Target, a bacterial Rrf2 family protein: MLISTKGRYALRVMIDLAEHQTDGYIPLKEVAQRQDISEKYLETIIRLLVKANILSGLRGKGGGYKLTKSPDQYTVGAILRLTEDSLAPVSCLGPGAAVCARAAECRTLHMWQGLDKVINEYLDNVTIADLMKSGAAGDNYVI

Starting design, a 93-residue minibinder: GPKTKEEIQEEIRQTIKVINKYEKYLKENAGKPFNQAEFDKFAHAVFDELGDDLDVKEEMMEKVDKLEKLLSKGQLQKGLDQLQNIIDYLRSQ

Modelled complex:
């Protein structure tokens, strides 16, 4: 339900790398400075994205990070499933949730399942490319 | 080269100071809604003081994520307990 700082920062990294992509790698320090995020905190988030093959990293001088695919090939839903334990609106719909003892009696369960479906469908239809090109307004957002 | 035990212990002490400052903030602001900006400042400060051990950083990220979830749900006492768990973890390093 609530998107973590880790999730918000992962999306900001993805957008930043997409908007500044070149043929080379982008240094972590540049991303951290543009986004006003602690470099060390950002490094831990980026490691998650590299482990998932969302980003490619290069060590040493001239190194940094870059996207492994075109920006339109990354959905917000896919990124957030890496950073969040669950995107479900209630705990009984989360991954590994035990069957609620009151499932047959729960008058709101079908409503929550419908919301969960809408959330997933929405986030799976927003790409990193869709979030690019916000222009000057995008540069002024702090999320 | 590798950090000395003394350098590692100093990093831990500085990180614990950041945690204690945030604990004081939470207690002074009990009953107020979760403040995302103050949490983000805390998270940045923790990682800025934290050493470069990759396993410690990964473990701290998970513990800080858990803290965020507890505090955002208004579970102040569980959040304070999680801060103590974080301190205990750091002292064991």
């Amino acid at each position: 339900m609530l998107i973590s700082t880790k999730g918000r920062y992962a999306l900001r990294v993805m957008i930043d790398l997409a908007e500044h992509q070149t043929d080379g790698y982008i240094p972590l320090k540049e991303v951290a400075q543009r986004q006003d995020i602690s470099e060390k905190y950002l490094e831990t988030i980026i490691r998650l994205l590299v482990k998932a093959n969302i980003l490619s990293g290069l060590r040493g001088k001239g190194g940094g990070y870059k996207l492994t695919k075109s920006p339109d090939q990354y959905t917000v839903g896919a990124i957030l499933r890496l950073t969040e334990d669950s995107l479900a609106p209630v705990s009984c719909l989360g991954p590994g949730a035990a069957v609620c003892a009151r499932a047959a009696e729960c008058r709101t369960l079908h409503m929550w399942q419908g919301l969960d479906k809408v959330i997933n469908e929405y986030l799976d239809n927003v790409t990193i490319a869709d979030l690019m090109k916000s222009g000057a307004a995008g540069d002024n957002y702090v999320i | 080269g590798p950090k000395t035990k003394e350098e590692i212990q100093e990093e831990i002490r500085q990180t614990i100071k950041v945690i204690n400052k945030y604990e004081k903030y939470l207690k002074e602001n009990a009953g107020k809604p979760f403040n995302q900006a103050e949490f983000d400042k805390f998270a940045h400060a923790v990682f800025d003081e934290l050493g470069d051990d990759l396993d410690v950083k990964e473990e701290m990220m998970e513990k800080v994520d858990k803290l965020e979830k507890l505090l955002s749900k208004g579970q102040l006492q569980k959040g304070l307990d999680q801060l103590q768990n974080i301190i205990d973890y750091l002292r064991s390093q």

The site takes in two stretches of the target. Near the N-terminus, loop residues L2, I3 and S4 lead into helical T5, K6, R8 and Y9. Farther along, loop residues D36, I37 and S38 lead into helical K40, Y41, T44, I45, R47 and K51. The binder meets this mix of basic, hydroxyl-bearing and hydrophobic side chains with helix 2, helix 3 and the loop between them.

All structures and binding outcomes described here are computed, and none comes from an experiment. Each round mutates the binder and compares the variant with the parent sequence, meaning the best design up to that point.

Round 1: what does D48N do on binder helix 2?

Result: The predicted effect is negative, and the parent sequence stays. Both aspartate and asparagine hydrogen-bond to target S38, but the variant loses the packing between binder A43 and target Y41. A negative charge may suit this basic surface better than a neutral amide.

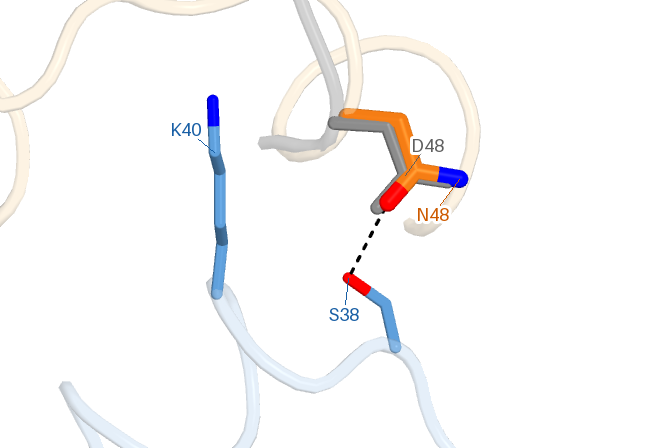
D48N beside target S38 and K40, with the old side chain gray, the new one orange and target residues blue. Here and below, any dashes link polar atoms that lie close in one sampled model; some don't hold up in repeat predictions, and the text doesn't count them.

Round 2: how does the binder respond to L50I in the loop and K57I on helix 3?

Result: Computed binding goes down sharply, and neither mutation is kept. In the parent, the L50 backbone hydrogen-bonds to target K40, and K57 forms a salt bridge with target E43. The variant cannot be placed reliably on the target. Isoleucine may constrain the loop or remove useful polarity at position 57, but these effects cannot be separated.

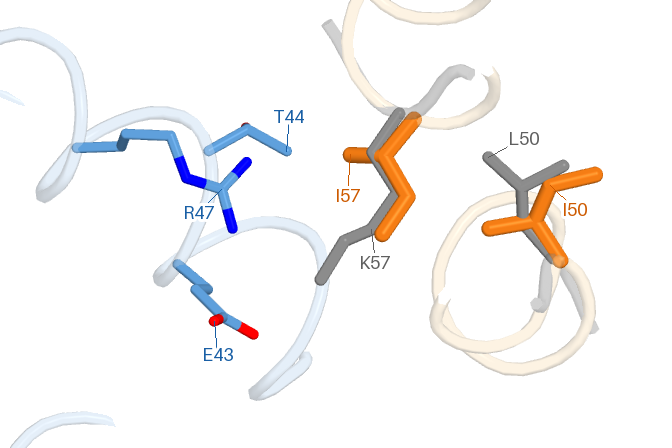
K57I and L50I, with target E43, T44 and R47.

Round 3: what happens when F39Q and D40Y on helix 2 accompany E68L on helix 3?

Result: The set is predicted to be strongly deleterious and is dropped. Binder F39 only grazes target T5, while D40 hydrogen-bonds to it and pairs with target R8. Binder E68 rests against target S4 and T5, hydrogen-bonding to both the backbone and side chain of T5. No trustworthy complex emerges for the variant, plausibly because these carboxylates are gone.

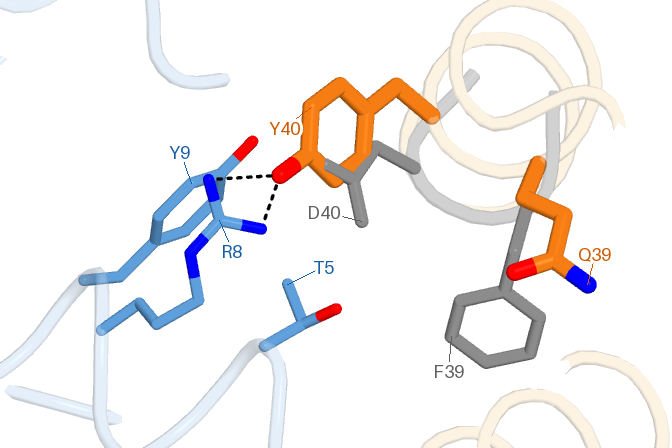
D40Y and F39Q near target T5, R8 and Y9.

Round 4: what comes of pairing K57Q with D65T on helix 3?

Result: Computed binding goes up substantially, and this variant becomes the parent sequence. Q57 gives up the lysine's salt bridge with target E43 to lie against target K40 and hydrogen-bond to target R47. T65 still touches target K6, without the aspartate's salt bridge, and binder F47 gains contact with target T44. A neutral amide may sit between basic residues more comfortably than lysine does, though the credit belongs to the pair.

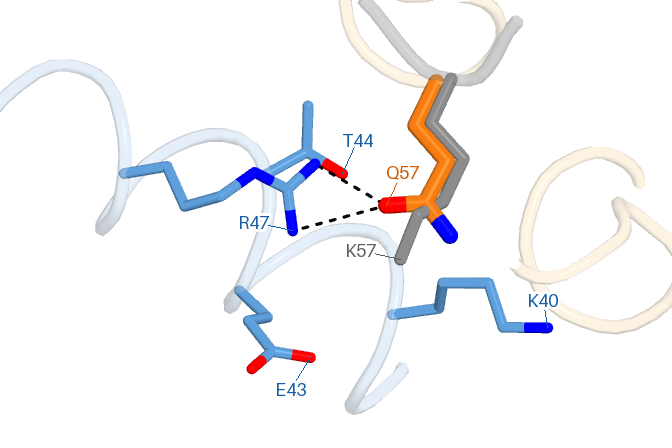
K57Q among target K40, E43, T44 and R47.

Round 5: how do L50F in the loop and L54R on helix 3 fare?

Result: The variant scores below the parent sequence and is set aside. F50 preserves the backbone hydrogen bond to target K40. R54 lies against target R47 as leucine does, but brings positive charge close to target R47 and R59, making repulsion a likely contributor. Binder Q57 also loses its packing with target K40, and binder E62 its salt bridge with target K6.

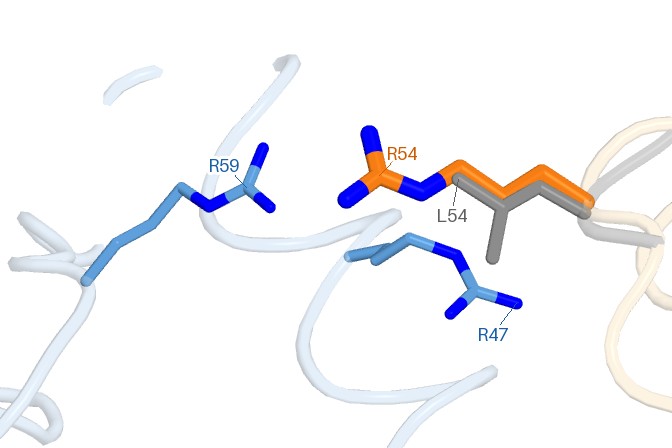
L54R with target R47 and R59.

Round 6: what is the effect of E68S alone on helix 3?

Result: It is expected to hurt badly, so E68 stays. The glutamate hydrogen-bonds to target T5 at the start of a helix, where exposed backbone NH groups generally welcome a negative charge. Serine is short and neutral, which may be why the variant has no dependable binding geometry.

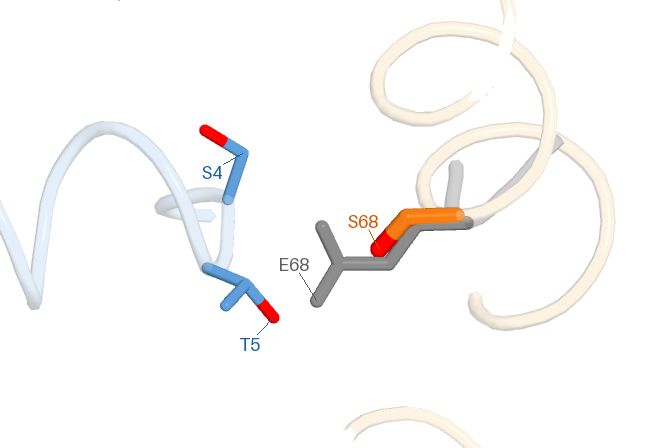
E68S next to target S4 and T5.

Round 7: what if E68S is combined with D48S on helix 2?

Result: The predicted effect is strongly negative, and the parent sequence stands. The mutations replace the acids that hydrogen-bond to target T5 and S38, and the binder's placement becomes uncertain. Since E68S does this by itself, little can be learned about D48S.

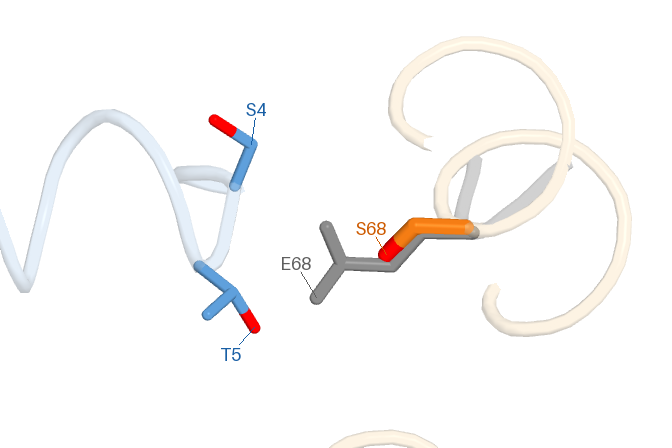
E68S laid onto the parent's pose, with target S4 and T5.

Round 8: what do L50T in the loop and M61S on helix 3 do together?

Result: Computed binding goes down, and both are discarded. T50 retains the backbone hydrogen bond to target K40. Binder M61 nestles among target K6, Y41, T44 and I45, whereas serine just brushes K6 and T44, probably leaving that space underfilled. The contacts from binder Q57 to target K40 and binder E62 to target K6 disappear as well.

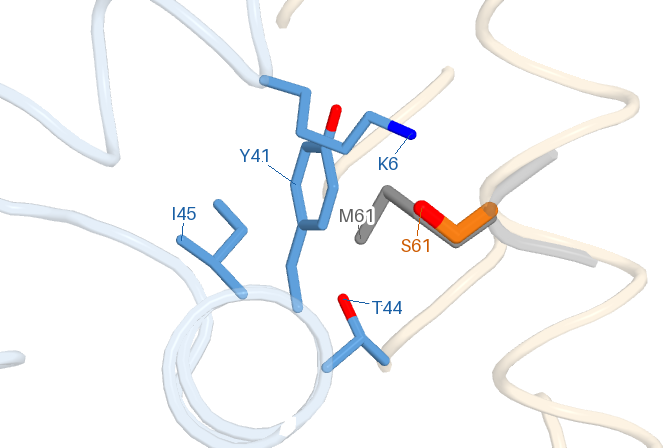
M61S with target K6, Y41, T44 and I45.

Round 9: what follows from F47D on helix 2 with E58T and E68Q on helix 3?

Result: This variant scores far below the parent sequence, which is retained. In the parent, F47 covers target K40, Y41 and T44, E58 pairs with target K51, and E68 hydrogen-bonds to target T5. An aromatic ring and those acids are replaced at once, and without a reliable bound structure no single mutation can be blamed.

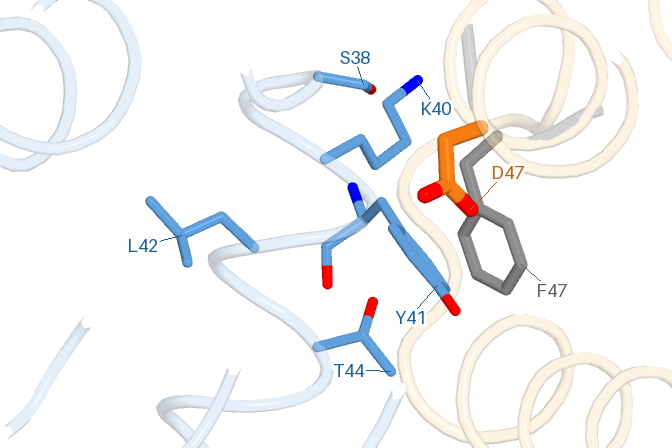
F47D laid onto the parent's pose, with target S38, K40, Y41, L42 and T44.

Round 10: how does E68T compare with the parent sequence?

Result: It is predicted to be highly deleterious and is not adopted. Threonine offers a hydroxyl and a methyl group where glutamate meets target S4 and T5, and the modelled complex is unreliable. As with serine, missing charge, shorter reach or both may be responsible.

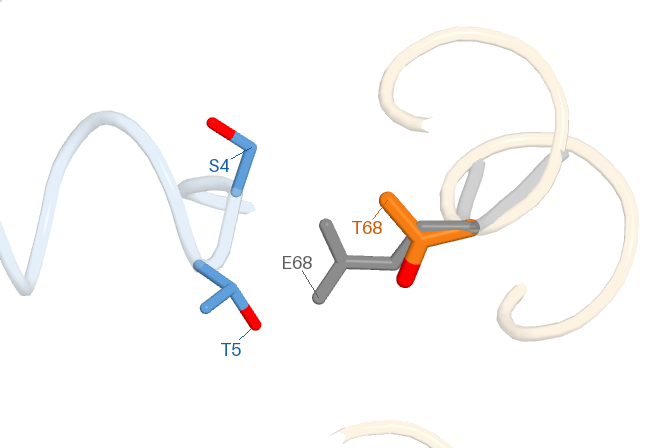
E68T superposed on the parent's pose, beside target S4 and T5.

Round 11: what about F47M on helix 2 together with E68N?

Result: Computed binding goes down steeply, leaving the parent sequence unchanged. Methionine is hydrophobic but lacks the flat ring that lies on target K40, Y41 and T44. Asparagine can hydrogen-bond but brings no charge to target T5. Either difference could matter, as the variant yields no credible arrangement to inspect.

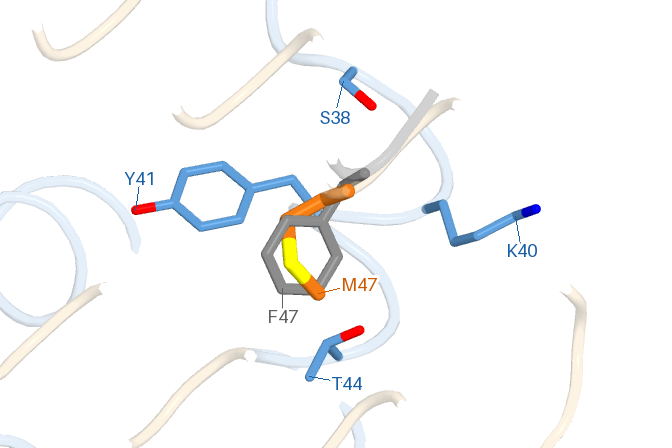
F47M superposed on the parent's pose, with target S38, K40, Y41 and T44.

Round 12: how does G51E in the loop combine with L54W and M61S on helix 3?

Result: The combination is expected to hurt severely and is dropped. Binder position 51 stays at the fringe of target K40. W54 keeps the packing with target R47, adds a backbone hydrogen bond to it and reaches target E43. However, S61 retains only target T44 from the methionine's partners, and binder H44 loses its packing with target S38 and Y41. The added contacts apparently cannot offset those losses.

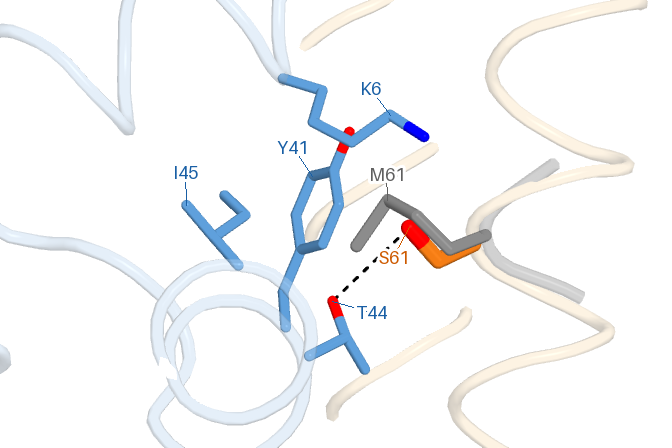
M61S facing target K6, Y41, T44 and I45.

Round 13: what do Q36H on helix 2 and E68D change?

Result: The pair is predicted to be about neutral, and the parent sequence stays. H36 loses the glutamine's hydrogen bond to target T5 and most of its contact with target R8. D68 still touches target S4 and hydrogen-bonds to the backbone and side chain of target T5. Binder K69 and K73 gain contact with target S4 and L2 respectively, while binder H44 loses target Y41. This suggests that the carboxylate at position 68 matters more than side-chain length.

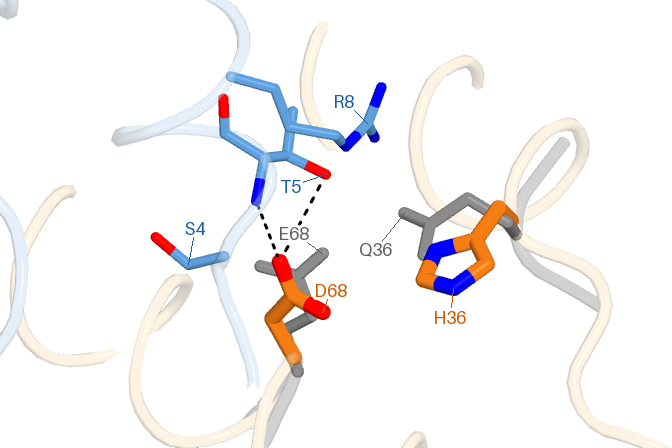
E68D and Q36H with target S4, T5 and R8.

Round 14: what does M61L do by itself on helix 3?

Result: The predicted effect is positive, and M61L joins the parent sequence. Leucine keeps the methionine's packing with target K6, Y41, T44 and I45, and also reaches target L48 in this model. Its branched, less flexible side chain may fit the patch better. The gain comes even though binder D40 loses its bonds to target T5 and R8.

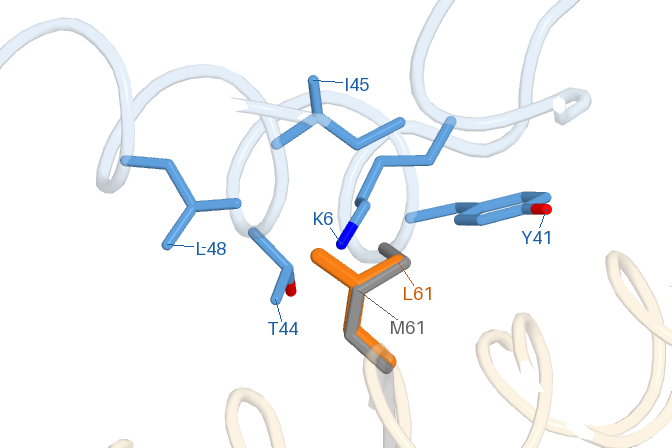
M61L among target K6, Y41, T44, I45 and L48.

Round 15: how does E58L fare, a turn away on the same helix?

Result: It scores far below the parent sequence, so E58 remains. Glutamate forms a salt bridge with target K51, whereas leucine merely skims target T44, L48 and K51. The mutation seems to surrender a useful charge pair while burying little hydrophobic surface in return.

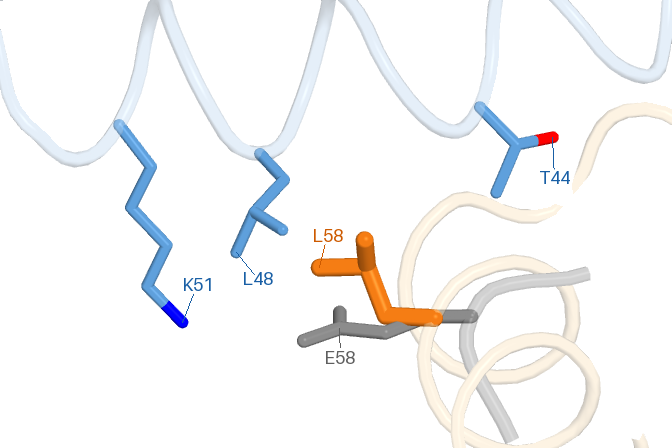
E58L near target T44, L48 and K51.

Round 16: what happens with D40E on helix 2 plus K69I and S72M on helix 3?

Result: The set is predicted to be beneficial, and all three enter the parent sequence. Where D40 makes only glancing contact, the longer E40 forms a salt bridge with target R8 and both touches and hydrogen-bonds to target Y9. I69 trades a salt bridge with target E84 for packing against target L2 and S4. M72 settles on target L2, which serine hardly reaches, and binder K73 joins it. Longer reach and hydrophobic coverage may both help, but neither is tested alone.

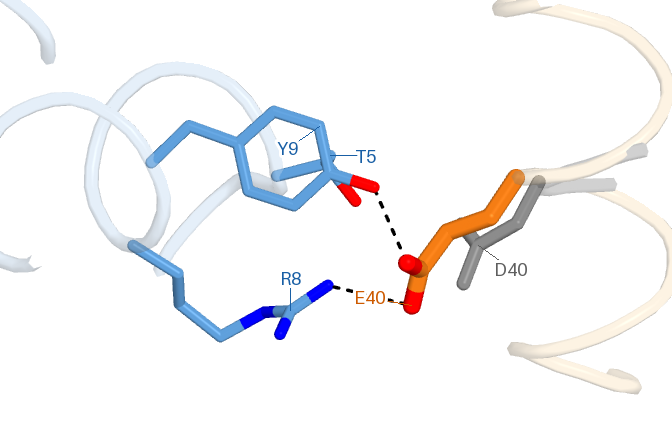
D40E with target T5, R8 and Y9.

Round 17: what is the effect of L61P and E68K, both on helix 3?

Result: Computed binding goes down heavily, and neither is carried forward. Proline tends to break helices, and here it replaces the leucine facing target K6, Y41, T44 and I45. Lysine reverses the charge beside target T5. Either could explain why no convincing complex is predicted.

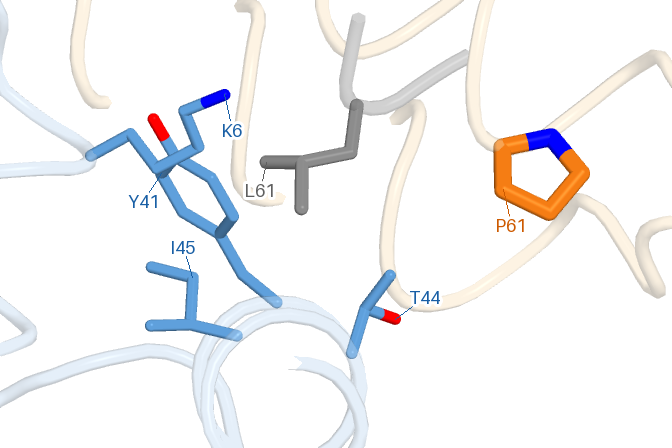
L61P laid onto the parent's pose, with target K6, Y41, T44 and I45.

Round 18: how does helix 2 respond to F39L, E40R and H44Y?

Result: The predicted effect is negative, so the parent sequence holds. Binder position 39 remains peripheral, and Y44 reproduces the histidine's hydrogen bond to target Y9 and its packing with target Y9, I37, S38 and Y41. R40 loses the glutamate's bonds and puts a positive charge beside target R8, making it the likeliest cause, though it is not isolated.

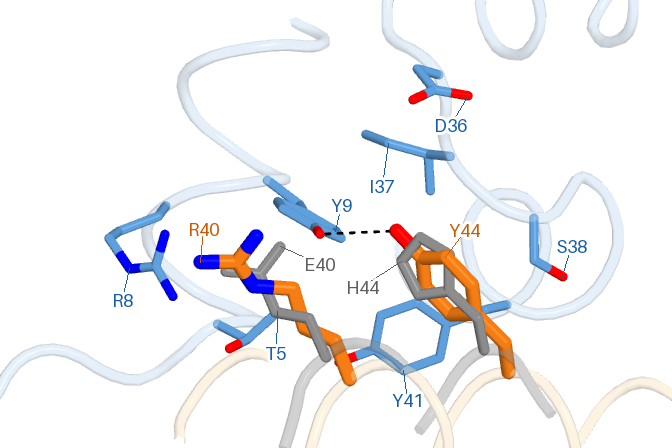
H44Y and E40R with target T5, R8, Y9, D36, I37, S38 and Y41.

Round 19: what comes of A43D on helix 2, G51D in the loop and I69G on helix 3?

Result: These mutations are expected to hurt greatly and are not kept. In the parent, A43 sits against target Y41, G51 scarcely meets target K40, and I69 covers target L2 and S4. The variant's position on the target is unresolved. A charge pressed against an aromatic ring could be costly, as could a glycine that removes packing and loosens the helix.

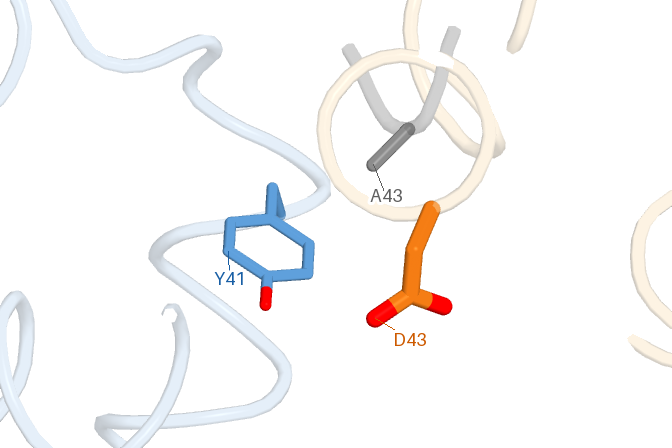
A43D beside target Y41.

The best design overall is the round 16 variant, which carries D40E, K57Q, M61L, D65T, K69I and S72M. It scores far above the starting design, and its interface is predicted with confidence.

Final sequence: GPKTKEEIQEEIRQTIKVINKYEKYLKENAGKPFNQAEFEKFAHAVFDELGDDLDVQEEMLEKVTKLEILLMKGQLQKGLDQLQNIIDYLRSQ

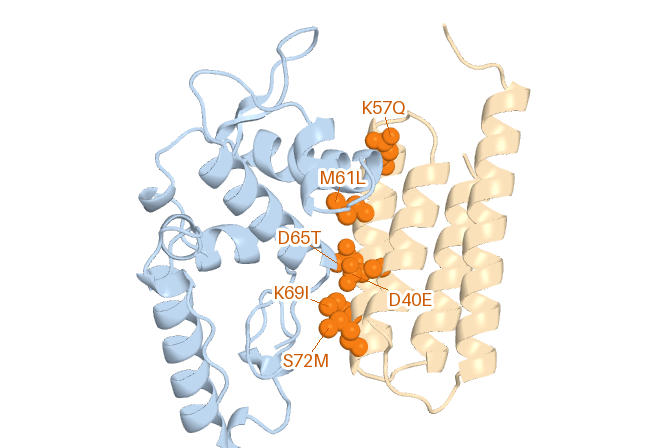
The whole final complex, with the target pale blue, the binder pale orange and side chains that differ from the start as orange spheres.

What does this target want from a binder?

The predictions favor a hydrophobic center bordered by well-placed acids. In the center, binder F47 lies on target K40, Y41 and T44, and leucine is preferred to methionine at binder position 61, against target K6, Y41, T44 and I45. Binder A43 and H44 extend the packing around target Y41. At the edge, hydrophobic I69 and M72 cover target L2 and are favored as a set with E40.

Among the acids, the clearest preferences are a carboxylate at binder position 68 for target T5 and glutamate at 58 for target K51. Binder D48 suits target S38, while binder E40, D52 and E62 pair with target R8, K40 and K6 respectively. Not every salt bridge needs preserving, since neutral Q57 and T65 together are favored over the charged residues they replace.

The predictions argue against removing the acid at binder position 48, 58 or 68. With less certainty, because these mutations come in groups, they also disfavor arginine at 40 or 54 beside the target's arginines, serine or proline at 61, loss of the ring at 47, aspartate at 43 and glycine at 69.